User: How can an antibody grip a mostly helical site where exposed leucines and a methionine lie among glutamines and charged side chains? The target is a DUF4406 domain-containing protein from an unclassified Flavobacterium.

Target sequence: MPSKVYIIGSTNDAMSLHTQQRFLKAQKQLELLNLKVFNPLNSFLLYRESKEKAVRCNLHGLLDSNAVYVLKDAMTSGMKDQAELILAMKMNLLIMHEF

Starting antibody Fv: VH: QVQLTESGPGLVAPSQSLSITCTVSGFSLKYYLIHWVRQPPGKGLEWLVVIFLRGFISYNSALKSRLSISKDNSKSQVFLKMNSLQTDDTAMYYCARESPFEYWGQGTTLTVSS VL: DIELTQSPATLSVTPGDSVSLSCRASQSVNKFLHWYQQKSHESPRLLIKYAKTLESGIPSRFSGSGSGTDFTLSINSVETEDFGMYFCQQGLNRLVTFGGGTKLEIK

Modelled complex:
Amino acid sequence: MPSKVYIIGSTNDAMSLHTQQRFLKAQKQLELLNLKVFNPLNSFLLYRESKEKAVRCNLHGLLDSNAVYVLKDAMTSGMKDQAELILAMKMNLLIMHEF
Amino acid sequence: QVQLTESGPGLVAPSQSLSITCTVSGFSLKYYLIHWVRQPPGKGLEWLVVIFLRGFISYNSALKSRLSISKDNSKSQVFLKMNSLQTDDTAMYYCARESPFEYWGQGTTLTVSS
Amino acid sequence: DIELTQSPATLSVTPGDSVSLSCRASQSVNKFLHWYQQKSHESPRLLIKYAKTLESGIPSRFSGSGSGTDFTLSINSVETEDFGMYFCQQGLNRLVTFGGGTKLEIK
């Protein structure tokens, strides 16, 4: 049913090894289910010199998605994850949660 | 099983370049970060570099000017190059998967000597 | 750069003794501190991850404690196979550092 999934989780430390590994684990699990994945950390890797461009890229990725996959740390990470989840609900996207 | 194997030239003259290959099996380089770590004889571990997705690279700042790293996901290989070798670059060179490093290669010895 | 200082440099003990190895970080690494054992001519072996979590297959006589800047690896009743080098490693951000190591040797 969903063809493209946006991962929602903390990006406060996007360049940290731990954060990169958490999103890669999620991406692997979703791609093993033959889902297309938008990993928002790639935008921060691509636009290291412009946070604004990375955020714009991530918003486009979310708007193109049919579903979101919510990591366990999303609800404790701050306003960005809450805003993305609210937008996903307003867009009537499928919401999947990390166990 | 997860396995990492380093291969390199063994002996190199000063001022030349090192090229070492890490070949992995049992997992895809698409989803895992690979690091390089070296250990001079009788000394401690020195972290060198990690390659991220999309080709972003984080370097040991003291060695950044001499290091380059790349990977080929389809060949399951990661490549380390170090230029302008000196005798104090003599060490065992390891590749390792993700921090904390649960999986290490056996290492390959580099000796820099005239 | 985050520096890790391990102490002591060498511990000489008799099998059966209990020991503690110290690792101090120059700034907080939160829980992102890991411990390794290395025996002669071998690759390092992960013992403890995230300060306190015992790696699968590691004997329960090993334990880790601490957070922030001060960390301890404890070995309850040292066995003969435990002699060797011990390293701490931080991975808080995108850079990795190792401590200088502690040699655990037979008295």

Model: It has to cover greasy patches while leaving polar groups with partners or water. All structures and binding changes described here are predictions, not measurements. HC and LC mark the antibody's heavy and light chains, each numbered sequentially rather than by an antibody scheme.

User: What happens with HC Y32D and HC F56S together?

Model: Predicted affinity falls sharply. HC Tyr32 in CDR-H1 hydrogen-bonds to target Lys28, and HC Phe56 in CDR-H2 rests against target Met15, Leu45 and Arg48. Without these rings the candidate has no reliable pose, and either loss could be responsible. The starting design remains the template, the best so far.

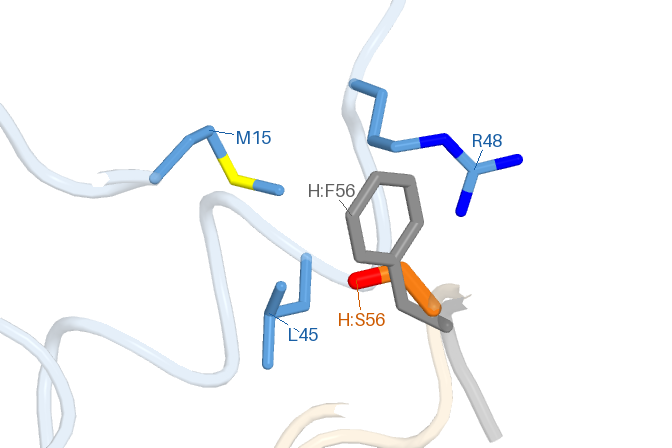
HC F56S overlaid on the template's pose, with the old side chain gray, the new one orange, and target Met15, Leu45 and Arg48 blue. The close-ups each come from a single predicted structure, whose polar contacts are dashed; a bond that most other predictions lack is treated as absent in the text.

User: And HC L33P with HC F56Y?

Model: This candidate is predicted to bind far worse. HC Leu33 in CDR-H1 only grazes target Leu17, Gln20, Gln21 and Leu24, but proline might distort its loop. No trustworthy pose emerges, and the pair doesn't separate proline's effect from tyrosine's.

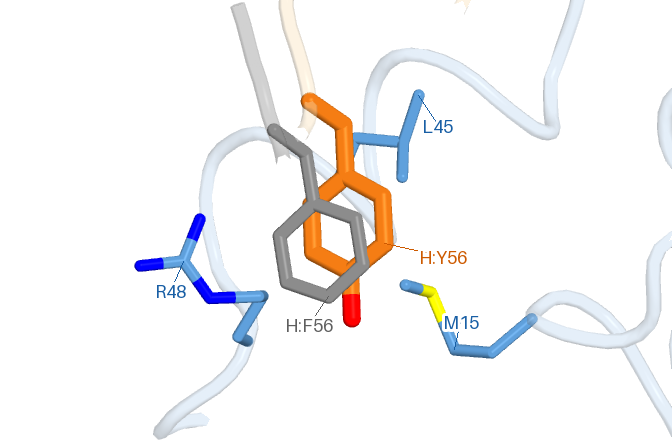
HC F56Y overlaid on the template's pose, beside target Met15, Leu45 and Arg48.

User: What about HC L33Q with HC R54F?

Model: Predicted affinity decreases greatly. The mutations make HC position 33 polar and replace HC Arg54, which touches target Asn42 from CDR-H2, with a hydrophobic ring. Either might be mismatched, but the pose is too uncertain to tell.

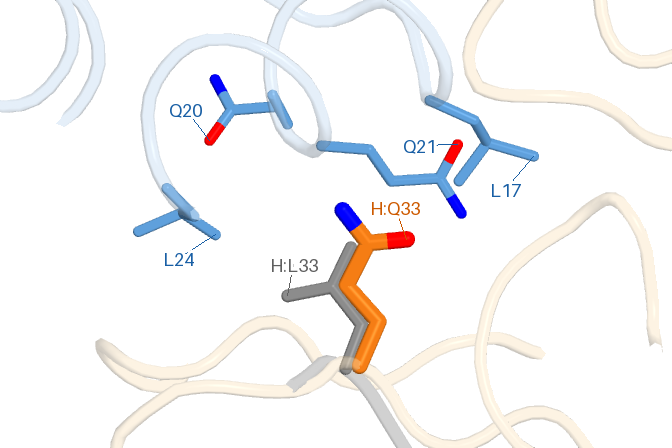
HC L33Q with target Leu17, Gln20, Gln21 and Leu24.

User: How does HC F56Y fare with HC E98D?

Model: Predicted affinity rises, and this becomes the template. HC Tyr56 keeps the ring's contacts with target Met15, Leu45 and Arg48, while the shorter HC Asp98 in CDR-H3 still meets target Gln21. HC Tyr32 gains packing against target Lys28, and HC Leu53 against target Leu45. The loops may settle more snugly, though neither mutation can take sole credit.

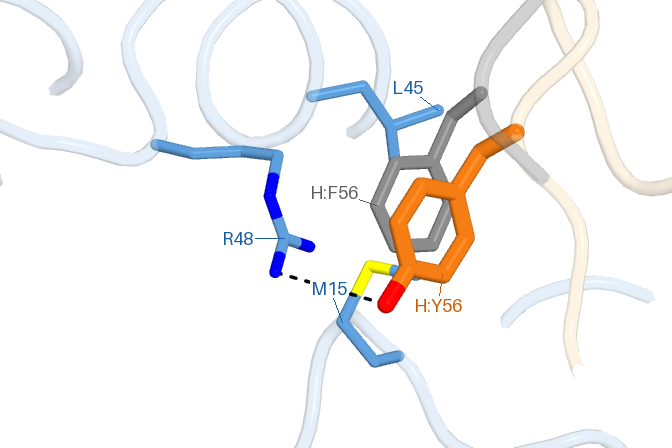
HC F56Y with target Met15, Leu45 and Arg48.

User: What does HC Y31N do?

Model: It is predicted to weaken binding greatly. HC Tyr31 in CDR-H1 lies along target Gln27, Lys28 and Glu31, hydrogen-bonding to the glutamate. Asparagine probably lacks the reach and surface for both jobs, and the candidate cannot be placed reliably.

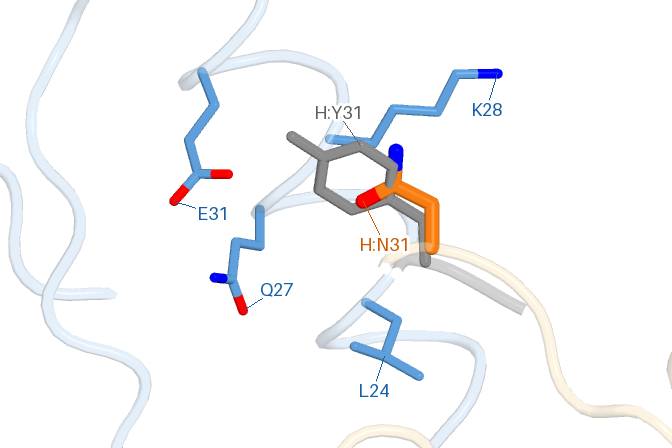
HC Y31N overlaid on the template's pose, near target Leu24, Gln27, Lys28 and Glu31.

User: And LC N93L, in CDR-L3?

Model: It underperforms badly in silico. Both residues make the same backbone-to-backbone hydrogen bond with target Leu17, so the contacts don't explain the loss.

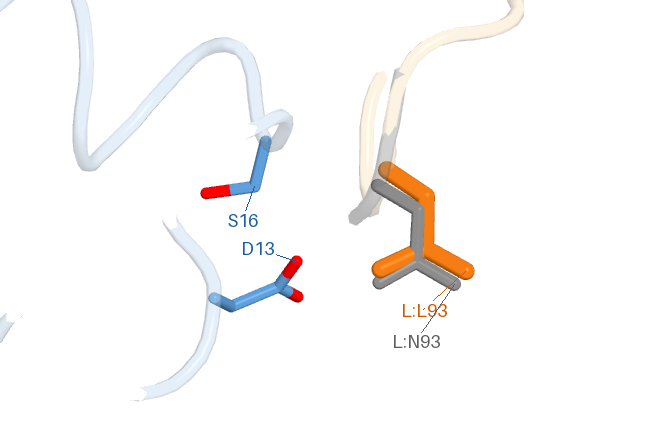
LC N93L with target Asp13 and Ser16.

User: What comes of HC F52L, in CDR-H2?

Model: Predicted affinity increases, so the mutation joins the template. HC Phe52 touches target Met15, Leu17 and Gln20, whereas leucine keeps only Gln20. However, HC Leu53 gains a backbone hydrogen bond to target Gln20, and HC Leu33 trades target Leu24 for Leu17. A smaller hydrophobic side chain may let its neighbors fit better.

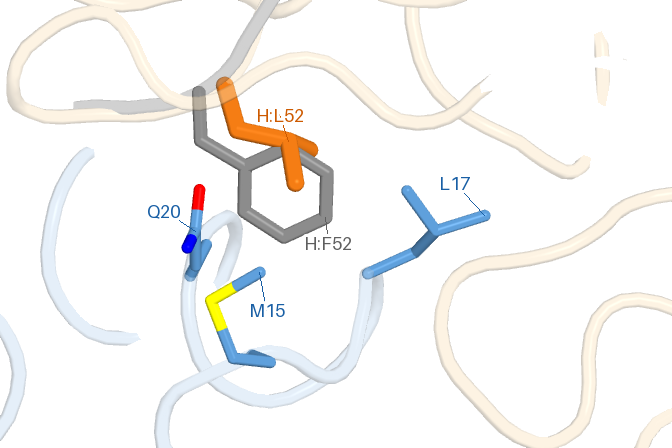
HC F52L with target Met15, Leu17 and Gln20.

User: How about HC Y31T?

Model: Predicted affinity falls steeply, and no dependable pose remains. Threonine retains a hydroxyl, but is probably too short to reach target Glu31 or cover target Gln27 and Lys28 as tyrosine does.

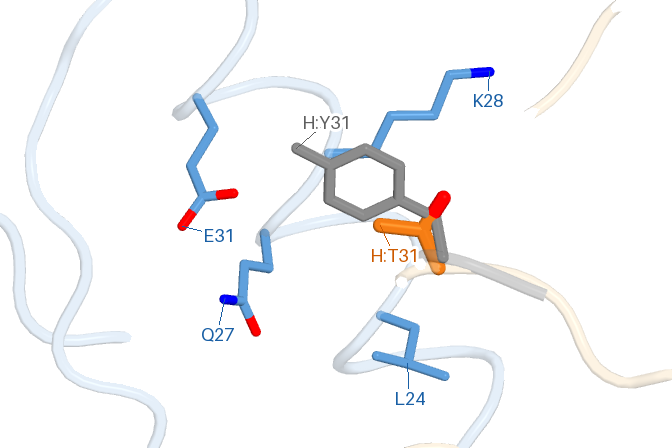
HC Y31T overlaid on the template's pose, near target Leu24, Gln27, Lys28 and Glu31.

User: And HC Y31Q together with HC L53Y?

Model: The pair is predicted to bind much worse. It removes the HC Tyr31 ring again and enlarges HC Leu53, which nestles against target Leu24, Leu41 and Leu45. Crowding of that leucine patch is possible, but the pose is uncertain and the two effects can't be separated.

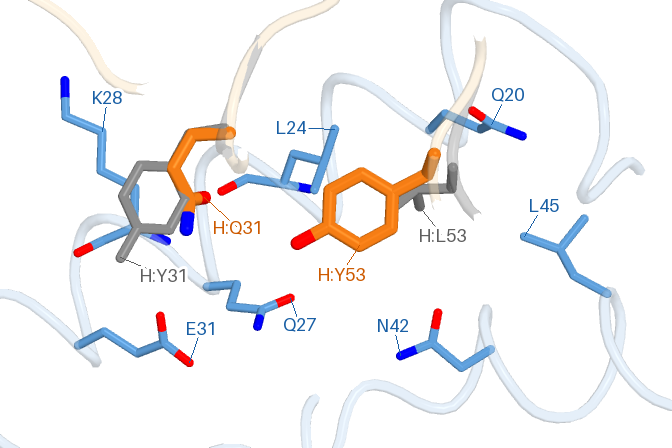
HC L53Y and HC Y31Q overlaid on the template's pose, with target residues including Leu24, Lys28, Glu31 and Leu45.

User: What happens with HC L33Y?

Model: Predicted affinity decreases sharply. HC Leu33 contacts target Leu17 and Gln21; tyrosine instead contacts target Gln20, Gln21 and Leu24, and hydrogen-bonds to Gln20. LC Arg94 also no longer sits near the like charge of target Arg48. These apparent gains may be outweighed by the ring's bulk or the lost Leu17 contact.

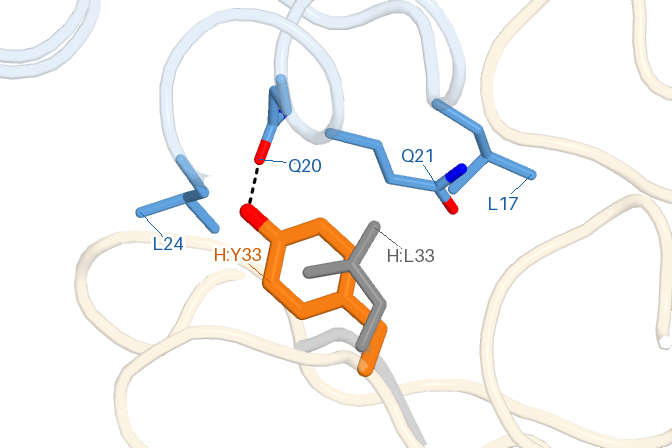
HC L33Y with target Leu17, Gln20, Gln21 and Leu24.

User: What about HC D98N with LC R94T?

Model: Predicted affinity is essentially unchanged, and the template stays. HC Asn98 still meets target Gln21. LC Thr94 in CDR-L3 keeps arginine's contact with target Met15 without putting a positive charge near target Arg48, while HC Leu33 loses target Leu17. Neither antibody charge seems essential, though opposing effects could cancel.

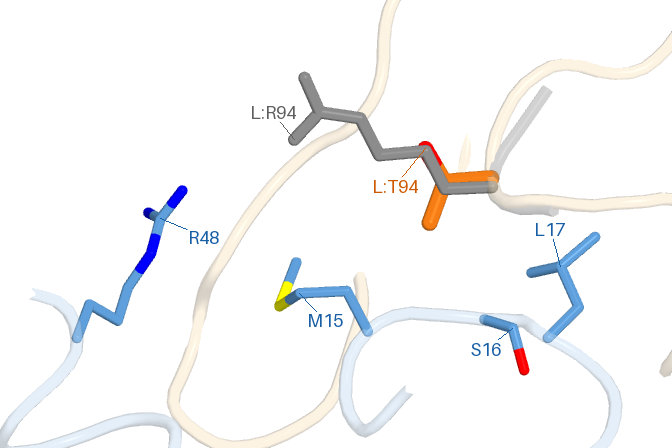
LC R94T with target Met15, Ser16, Leu17 and Arg48.

User: And HC L52S with HC D98L?

Model: This candidate greatly underperforms the template in silico. HC Ser52 swaps packing against target Gln20 for a hydrogen bond, and HC Leu98 still touches target Gln21. Elsewhere, HC Tyr32 loses packing with target Lys28, and target Leu45 loses both its contact with HC Arg54 and a hydrogen bond between its backbone and HC Tyr56. The interface seems to loosen, through either mutation or both.

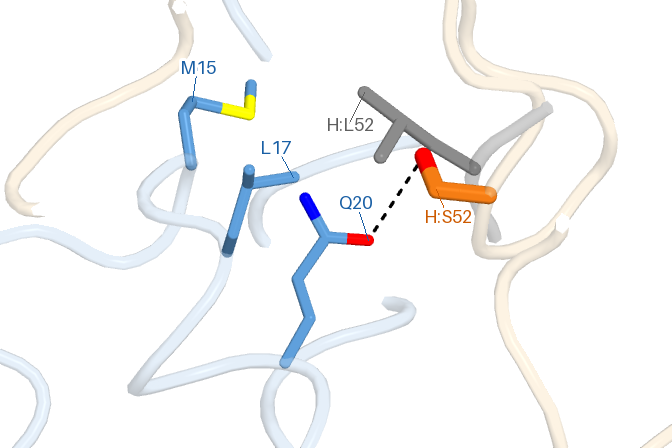
HC L52S with target Met15, Leu17 and Gln20.

User: What does HC V50H do, in CDR-H2?

Model: It is predicted to weaken binding. HC Val50 just brushes target Leu17; histidine presses against it, while HC Leu33 loses that contact. A larger, more polar ring may be a poor substitute for leucine meeting leucine.

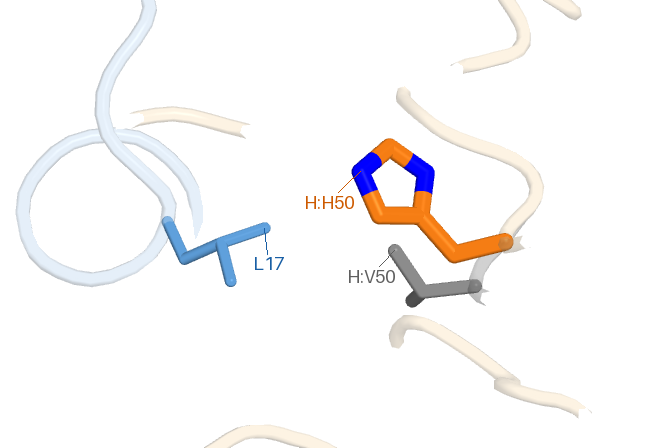
HC V50H with target Leu17.

User: How does LC R94W fare?

Model: Predicted affinity falls. Tryptophan keeps the contact with target Met15 and removes the charge near target Arg48, but HC Leu33 shifts from target Leu17 to Leu24. Since the threonine candidate also drops that charge without a net loss, bulk is a plausible cause.

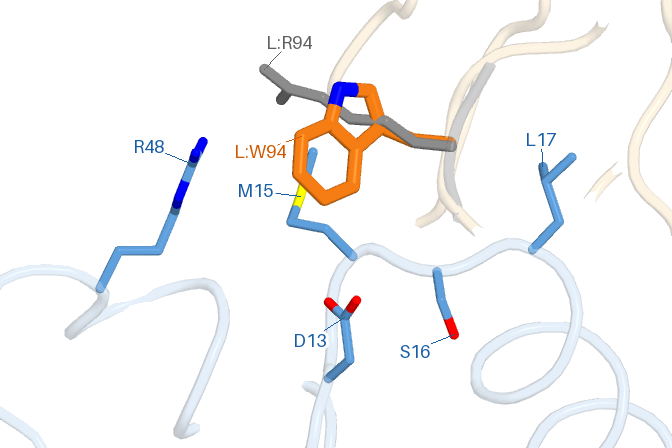
LC R94W with target Asp13, Met15, Ser16, Leu17 and Arg48.

User: And HC L52S by itself?

Model: It is predicted to bind far worse, with no credible pose. Serine is therefore damaging even without HC D98L, probably because it lacks the nonpolar surface that leucine sets against target Gln20.

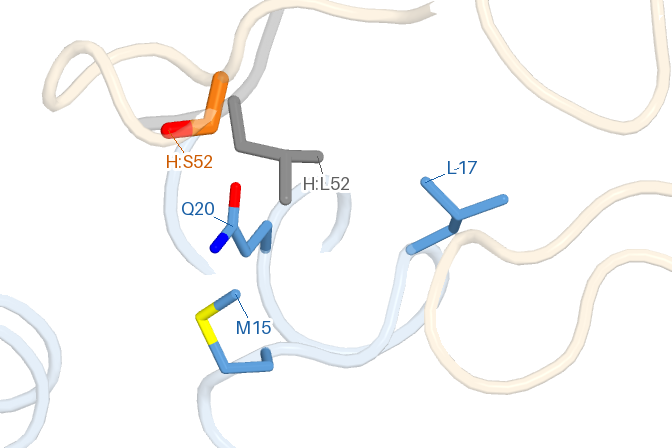
HC L52S overlaid on the template's pose, beside target Met15, Leu17 and Gln20.

User: Which design comes out best overall?

Model: The template carrying HC F52L, HC F56Y and HC E98D. It is predicted to bind far better than the start, with a confidently modelled interface.

Its sequence: VH: QVQLTESGPGLVAPSQSLSITCTVSGFSLKYYLIHWVRQPPGKGLEWLVVILLRGYISYNSALKSRLSISKDNSKSQVFLKMNSLQTDDTAMYYCARDSPFEYWGQGTTLTVSS VL: DIELTQSPATLSVTPGDSVSLSCRASQSVNKFLHWYQQKSHESPRLLIKYAKTLESGIPSRFSGSGSGTDFTLSINSVETEDFGMYFCQQGLNRLVTFGGGTKLEIK

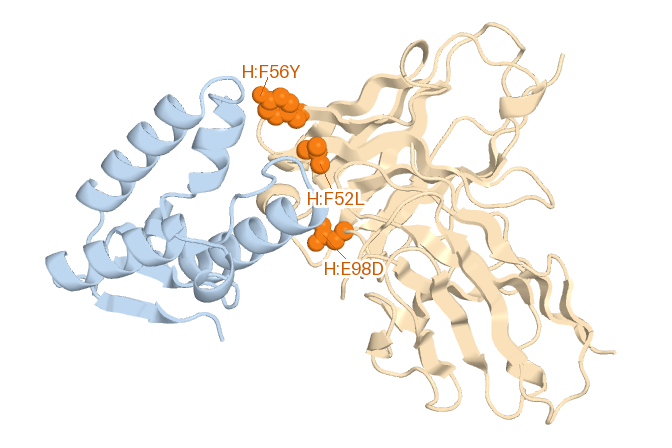
The whole final complex, with the target pale blue, the antibody pale orange and the mutated side chains as orange spheres.

User: So what does this target want from a binder?

Model: The predictions favor a tyrosine at HC 31, covering target Gln27 and Lys28 and hydrogen-bonding to target Glu31, which also forms a salt bridge with HC Lys30. In the center they favor medium-sized hydrophobic side chains: HC Leu33 against target Leu17, HC Leu52 against target Gln20 and, less directly tested, HC Leu53 on the leucine patch. HC Tyr56, beside target Met15, Leu45 and Arg48, is favored jointly with HC Asp98 at target Gln21, where a short polar residue may suffice. Backbone hydrogen bonds from HC Ser99 and LC Asn93 hold target Gln21 and Leu17 respectively.

The predictions argue against smaller polar residues at HC 31, serine at HC 52, leucine at LC 93, and bulky rings at HC 33, HC 50 or LC 94. Here, preserving the fit of neighboring residues appears to matter more than adding a contact at the mutated position.